# Editing a minibinder against a YbjN domain-containing protein

The target is a YbjN domain-containing protein from Actinomycetota.

Target sequence: MFVSSQPPSSPGDLARLEALIEAFFVRQLEENEVVKALDHGEAGQRRWYLRLAGEAKATFTIWFTLGQRTLSYETYVIPAPEENHQVFYEQLLRRNLKLYGAHFAIGAEDAVFLVGQLANDDIDEVELDRVVGSIYVYVEQFFVPAMRVGFASRFS

Starting binder: NKEKIIEILEEMLEKMKKEKKSVEKKDNSKLKKQADFLFIMILSFLNSVKDKDHDIEEAEKVVAYLQEDLNAFIERIKKN

The predicted pose of the binder on its target:
């Protein structure tokens, strides 16, 4: 597995990227019906919270953090499963083969997150649009089947 | 601390019980399913917090996500 060895973005490049990302998210809030809210972290964190409304999963928020080399993004999908762990995780891993630019992972509190990174040099409106759109689709496709497998007894 | 996290999650569950009753009065099967899923997510995490030791920062992160989801869902129900 290769990890990016690009030098950190300059302060000027980070400021430019921050402005580009902000403008893109403001436009998403205005033009994309599934995007319902935009919030920010503390000053200097370069952190955005983009809230989406889904059909399967009512609400989910993508956390974006602009670091020195990459824009990292994550969303909380589902808690750790209560049952059927082997089938649950096998399906999750098999889905990962078909994803682009993000993958399901075990994160905080053993919950399933969908996470990814975009190199700072690759950030533009086309790639940001792809990231938001693909996360929406991947969460929407995974959520109901995963809930029914991992929490099956809750539905009986 | 753990006790505060439990208190917050219990408050979220009480709010969800009220919202599930409100949603049951509506003729909207999608909202009913969405409410059931969110309730299960909150309940399952609360049970996990009660049953084992947790990294407090990790637990607070999940609480933040769940609280935002709940608040957004409540707003959605009020508009319908």
């Amino acid at each position: 597995m290769f990890v990016s060895s690009q030098p950190p973005s300059s302060p000027g490049d980070l400021a430019r990227l921050e402005a580009l990302i902000e403008a893109f998210f403001v436009r998403q809030l205005e033009e994309n019906e599934v995007v319902k809210a935009l919030d920010h972290g503390e000053a200097g964190q370069r952190r955005w919270y983009l809230r989406l409304a889904g059909e399967a999963k009512a609400t989910f928020t993508i956390w974006f953090t602009l670091g020195q080399r990459t824009l990292s993004y994550e969303t909380y999908v589902i808690p750790a499963p209560e049952e059927n762990h082997q089938v649950f995780y096998e399906q999750l891993l098999r889905r990962n083969l078909k994803l682009y630019g993000a993958h399901f992972a075990i994160g905080a509190e053993d919950a399933v997150f969908l996470v990814g990174q975009l190199a700072n040099d690759d950030i533009d409106e086309v790639e940001l649009d792809r990231v938001v759109g693909s996360i929406y689709v991947y969460v929407e496709q995974f959520f109901v089947p995963a809930m029914r497998v991992g929490f099956a007894s809750r539905f009986s | 601390n753990k006790e505060k996290i439990i208190e917050i999650l219990e408050e979220m569950l009480e709010k969800m019980k009220k919202e599930k009753k409100s949603v049951e009065k509506k003729d909207n099967s999608k909202l009913k399913k969405q409410a059931d899923f969110l309730f299960i997510m909150i309940l399952s995490f609360l049970n996990s917090v009660k049953d084992k030791d947790h990294d407090i920062e990790e637990a607070e992160k999940v609480v933040a996500y769940l609280q935002e989801d709940l608040n957004a869902f409540i707003e959605r129900i009020k508009k319908n």

All structures and outcomes here are computed predictions, not laboratory measurements.

## F37W/L43E/H54K/D69Y

What does F37W/L43E/H54K/D69Y do to the starting binder? It makes a poorer predicted binder. Trp37, on binder helix 2, keeps phenylalanine's contacts with the target's Phe143, Val144, Met147 and Phe155 and adds Ala56. The binder's Glu43 and Lys54 form salt bridges with target Arg154 and Glu109, respectively, and its Tyr69 spreads over target Lys57, Ala58 and Thr59. Small losses at binder Gln34 and Met41 do not clearly explain the decline, and no edit can be singled out.

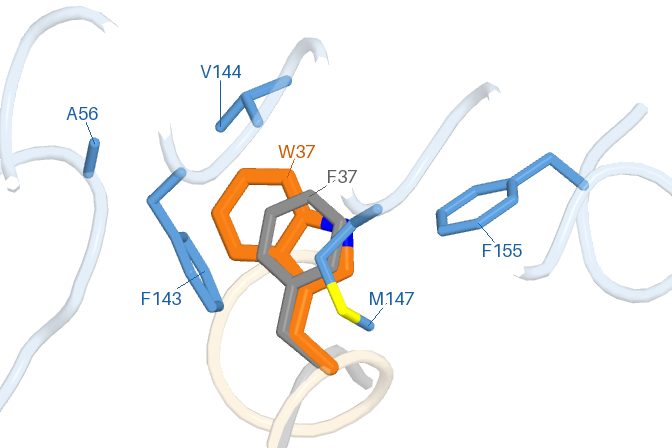
F37W beside target Phe143, Val144, Met147 and Phe155, with the old side chain gray, the new one orange and target residues blue. The close-ups each come from a single predicted structure, whose polar contacts are dashed; some don't hold up in repeat predictions, and the text doesn't count them.

## A72G

How does A72G, in binder helix 3, fare? It is a better predicted binder and becomes the parent sequence. Alanine rests against the target's Arg51 and Thr59, whereas glycine hardly reaches them. Meanwhile, binder Asp69 trades target Thr59 for a salt bridge with Lys57, and binder Tyr65 swaps a hydrogen bond to target Trp63 for one to the Glu74 backbone. Removing the methyl group may let the helix settle more comfortably against the target's strands.

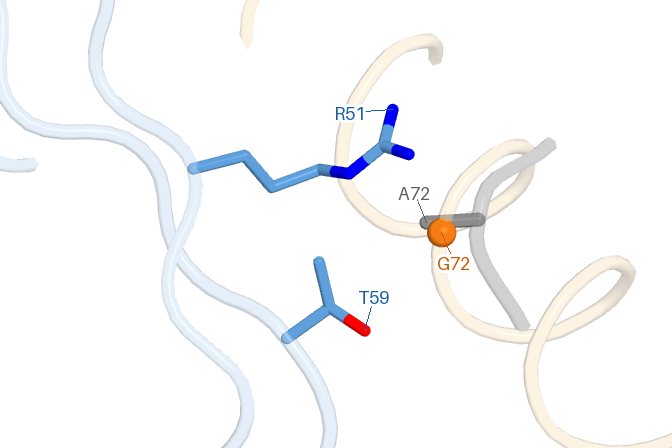
A72G with target Arg51 and Thr59.

## S48R

What comes of S48R, on binder helix 2? Predicted binding is about the same, and the parent sequence stays. Serine has no lasting contact, while arginine forms salt bridges with the target's Glu109 and Asp110 and a hydrogen bond to the Glu109 backbone. The charges match, but exposed ion pairs often gain little because they must compete with water.

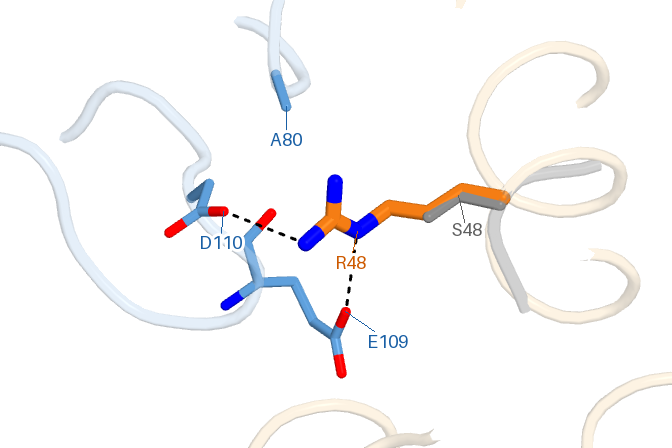
S48R near target Ala80, Glu109 and Asp110.

## F37V/L43A/E68K/G72P

And F37V/L43A/E68K/G72P? This design is a far poorer predicted binder and is dropped. The binder's smaller Val37 loses target Val144, and its Ala43 only grazes target Arg154. Binder Lys68 gives up glutamate's salt bridge with target Arg51 and lies against Tyr49. Binder Pro72 touches that same arginine, but proline lacks the backbone NH a helix needs. Thinner packing, charge reversal and helix strain could all contribute.

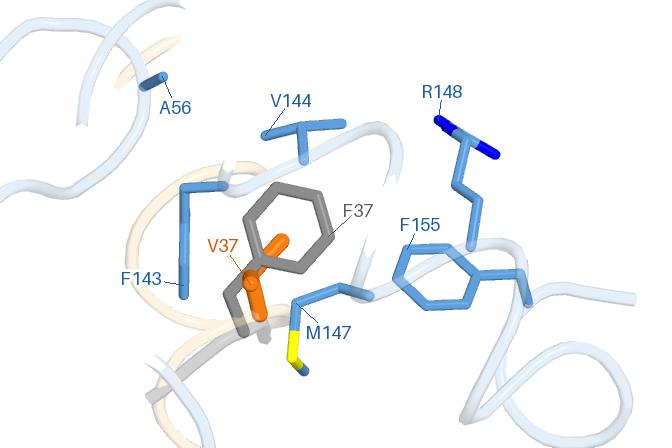
F37V among target Phe143, Val144, Met147 and Phe155.

## L43F/H54Y/E58A/F73S

Where does L43F/H54Y/E58A/F73S land? Far below the parent sequence in predicted binding. Binder Phe43 still meets target Arg154, but the binder's Tyr54 and Ala58 both lose hydrogen bonds to target Glu109, as does its unedited Ala59. Binder Ser73 gives up phenylalanine's packing on target Ala58 and its backbone hydrogen bond to Thr59. Both ends of helix 3 appear to loosen, though the edits cannot be separated here.

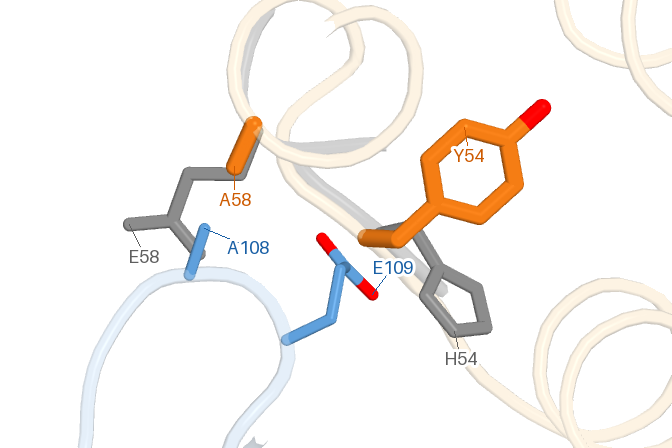
E58A and H54Y with target Ala108 and Glu109.

## E58A

What does E58A do alone? It gives a comparable predicted binder and is not kept. On binder helix 3, alanine still touches target Ala108. It loses a hydrogen bond to the target's Glu109 backbone but also removes a negative charge beside that glutamate, and these effects may cancel. The previous decline therefore seems to require at least one of the other edits.

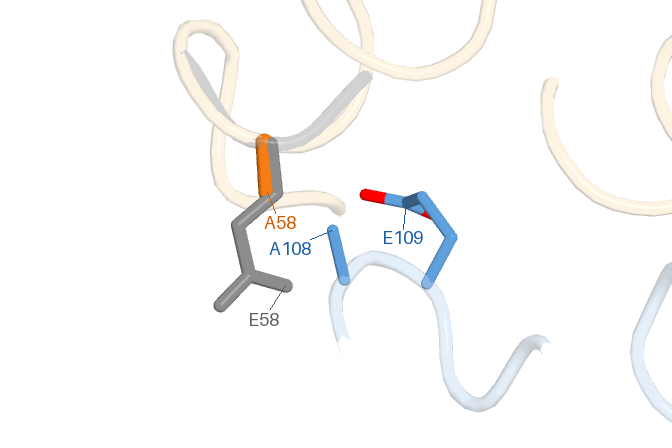
E58A beside target Ala108 and Glu109.

## S29E/F45Q/S48R/D69E

How does S29E/F45Q/S48R/D69E compare? The result is a better predicted binder, and this design becomes the parent sequence. Binder Gln45 replaces a greasy ring against target Glu109 with a hydrogen bond, while binder Arg48 again pairs with target Glu109 and Asp110. The binder's longer Glu69 keeps the salt bridge to target Lys57 and also packs against Thr59 and Tyr76. Binder position 29 makes no stable contact either way. S48R alone changes little, so the gain probably comes from the other edits or the combination.

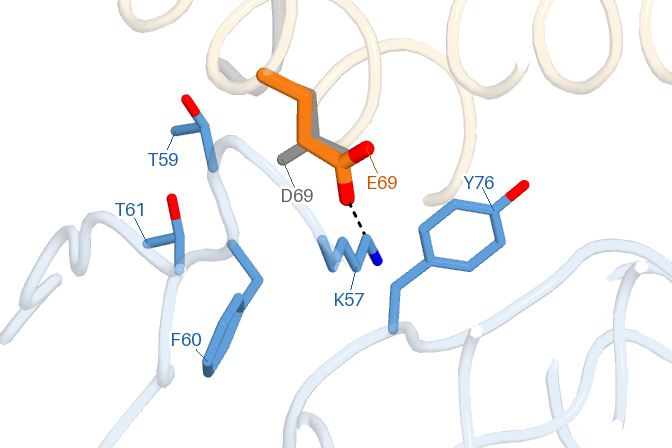
D69E with target Lys57, Thr59 and Tyr76.

## R48V/K61V/Y65M/E68P

What happens with R48V/K61V/Y65M/E68P? Predicted binding is far poorer, and no reliable bound arrangement emerges. In the parent sequence, binder Arg48, Lys61 and Glu68 pair with target Glu109/Asp110, Glu74 and Arg51, respectively, and binder Tyr65 covers strand residues including target Trp63, Tyr76 and Phe113. The edits remove those charges and that ring while putting proline inside helix 3, so the cause cannot be narrowed down.

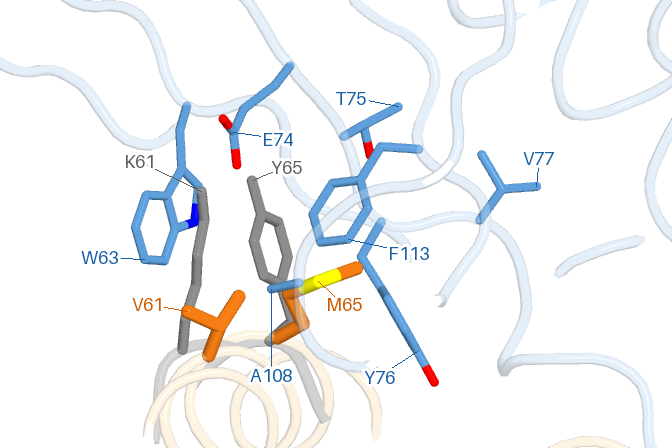
Y65M and K61V, overlaid on the parent's pose, near target Trp63, Glu74, Tyr76 and Phe113.

## K30M

Does K30M, early in binder helix 2, change anything? It yields a similar predicted binder, so the parent sequence remains. Lysine's salt bridge with target Glu55 gives way to simple packing by methionine, and binder Gln34 gains a hydrogen bond to the target's Gly54 backbone. This peripheral charge pair appears dispensable.

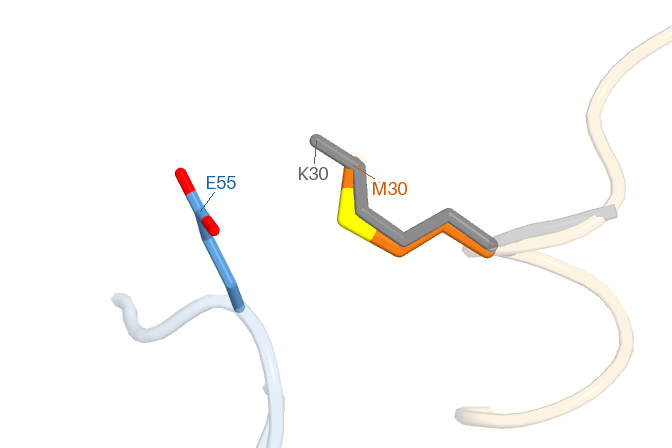
K30M next to target Glu55.

## R76K

What about R76K, late in binder helix 3? The prediction scarcely moves, and the edit is left behind. Arginine donates a hydrogen bond to the target's Gly54 backbone and leans on Ala58; lysine bonds to the backbone of both. Either long, positive side chain seems to suit this loop's carbonyl groups.

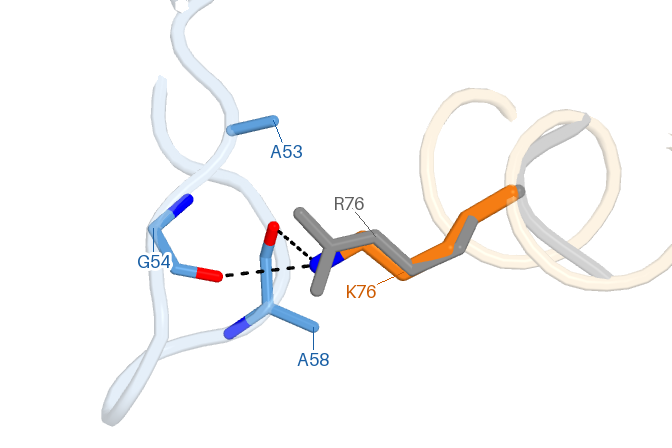
R76K with target Ala53, Gly54 and Ala58.

## F37G/S44Q/H54G/Y65F

How does F37G/S44Q/H54G/Y65F turn out? It is a much poorer predicted binder, with no trustworthy placement on the target. The glycines remove the binder's Phe37 ring from the target's hydrophobic patch and its His54 side chain from target Glu109. Binder Gln44 is bulkier than the serine that fits against target Pro79 and Glu82, and binder Phe65 lacks tyrosine's hydrogen-bonding hydroxyl. Losing Phe37 is a plausible cause, but it is not tested alone.

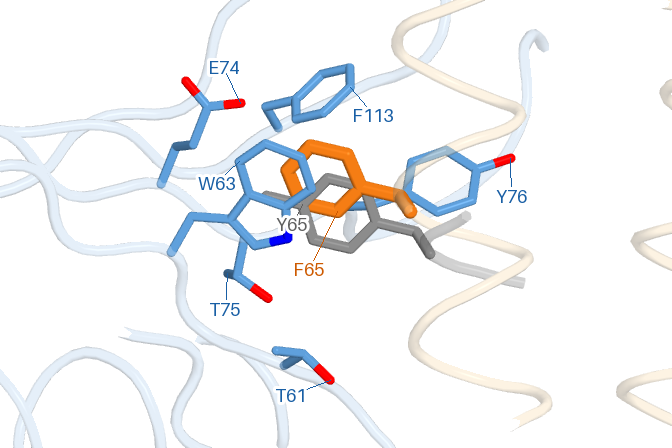
Y65F among target Trp63, Glu74, Tyr76 and Phe113.

## F37Y

What is the effect of F37Y? The design is neither a better nor a poorer predicted binder, and Phe37 stays. Tyrosine meets the same target residues: Phe143, Val144, Met147 and Phe155. The shared ring presumably does the work, with the hydroxyl tolerated.

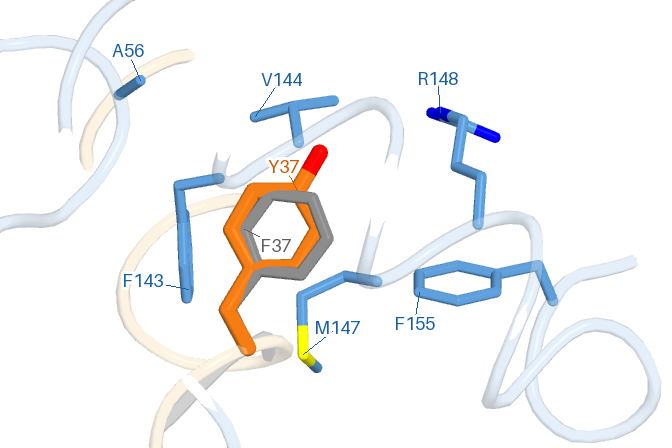
F37Y against target Phe143, Val144, Met147 and Phe155.

## R48I

How does the binder respond to R48I? Predicted binding holds level, and the parent sequence is retained. Isoleucine only brushes target Ala80 and Glu109, abandoning arginine's salt bridges with Glu109 and Asp110. As with S48R, those ion pairs appear to count for little.

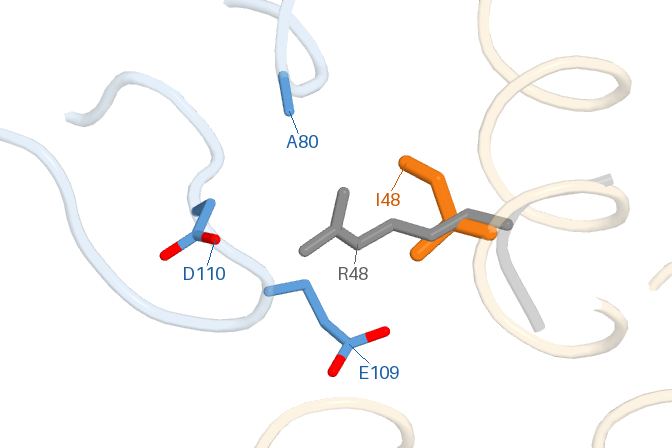
R48I near target Ala80, Glu109 and Asp110.

## I40W/R48Y/K61N/L66H

What follows from I40W/R48Y/K61N/L66H? A far poorer predicted binder, whose position on the target is uncertain. In the parent sequence, binder Ile40 nestles among target Met147, Phe151, Arg154 and Phe155, where tryptophan may be too large. Binder His66 puts a polar ring where leucine meets target Tyr76, and binder Asn61 cannot keep lysine's salt bridge with target Glu74. Losing the binder's Arg48 charge is tolerable alone, but the blame is otherwise unresolved.

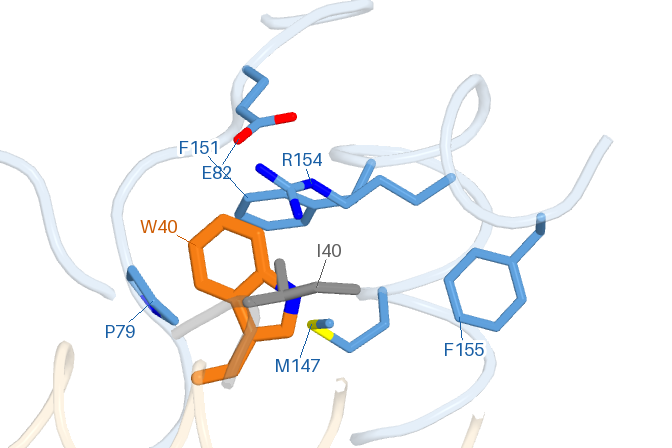
I40W with target Met147, Phe151, Arg154 and Phe155.

## D53S

Does D53S, in the binder loop between helices 2 and 3, matter? It makes an equivalent predicted binder and is not adopted. Aspartate has no persistent contact, whereas serine hydrogen bonds to target Glu109. Neighboring binder His54 loses its hold on that glutamate, so one donor apparently replaces another.

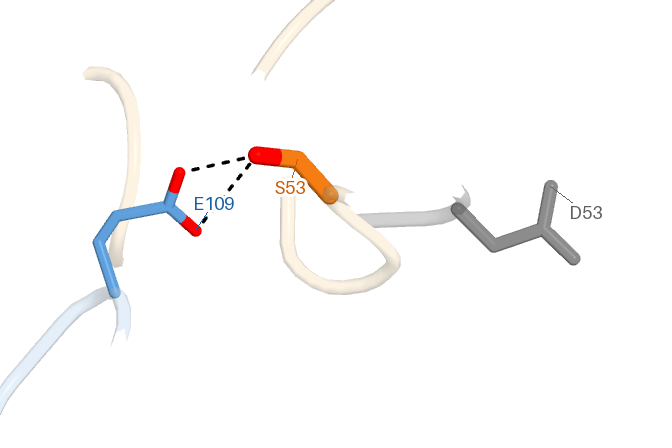
D53S beside target Glu109.

## Y65I

Where does Y65I, in the middle of binder helix 3, leave things? About where the parent sequence is in predicted binding, so Tyr65 stays. Isoleucine retains the target's Trp63, Tyr76 and Phe113 but loses Thr61, Thr75 and the hydrogen bonds to Glu74. Elsewhere, binder Arg76 gains a salt bridge with target Glu55. Nonpolar contact with the target's rings may be enough here.

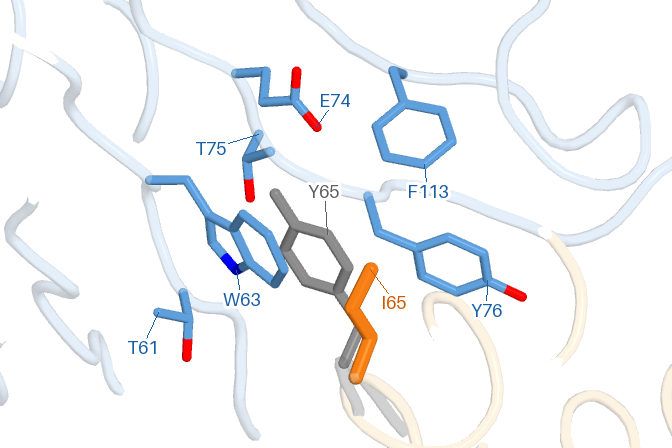
Y65I among target Trp63, Glu74, Tyr76 and Phe113.

## E58A

What does E58A do in the current parent sequence? Again it gives a similar predicted binder and is not kept. Alanine preserves contact with target Ala108, shedding both the backbone hydrogen bond to Glu109 and the nearby like charge. The trade looks even in both backgrounds.

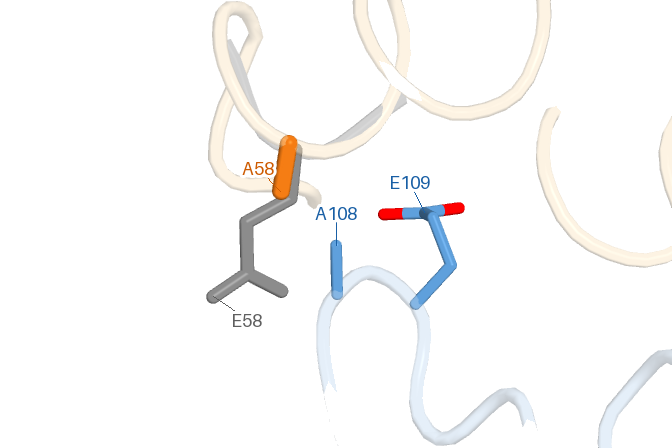
E58A with target Ala108 and Glu109.

## What this target wants

The best predicted binder carries S29E/F45Q/S48R/D69E/A72G and has a confidently modelled interface.

Final binder: NKEKIIEILEEMLEKMKKEKKSVEKKDNEKLKKQADFLFIMILSQLNRVKDKDHDIEEAEKVVAYLQEELNGFIERIKKN

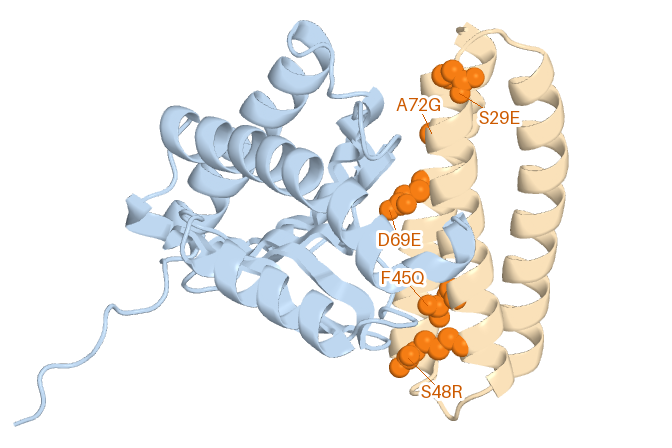
The final complex, with the target pale blue, the binder pale orange and side chains that differ from the start as orange spheres.

The predictions favor two nonpolar contact areas. On binder helix 2, Phe37, Ile40 and Met41 cover the target patch around Phe143, Met147, Phe151 and Phe155, with phenylalanine or tyrosine equally suitable at 37. On binder helix 3, Val62, Tyr65 and Leu66 gather around target Tyr76, and position 65, as tyrosine or isoleucine, also reaches target Trp63 and Phe113. Glycine is preferred to alanine at binder position 72.

Around these areas, the favored design places hydrogen bond donors, including binder Gln45, near target Glu109, and binder Glu69 beside target Lys57, though neither edit is tested alone. Binder positions 30, 48, 53, 58 and 76 accept the single edits tried, and extra salt bridges do not guarantee better predicted binding.

The predictions argue against proline in helix 3, shrinking binder Phe37 or Phe73, enlarging Ile40, making Leu66 polar, and removing the charge pairs at binder Lys61 and Glu68. Each warning comes from designs with several edits, so it marks a risk rather than an isolated cause.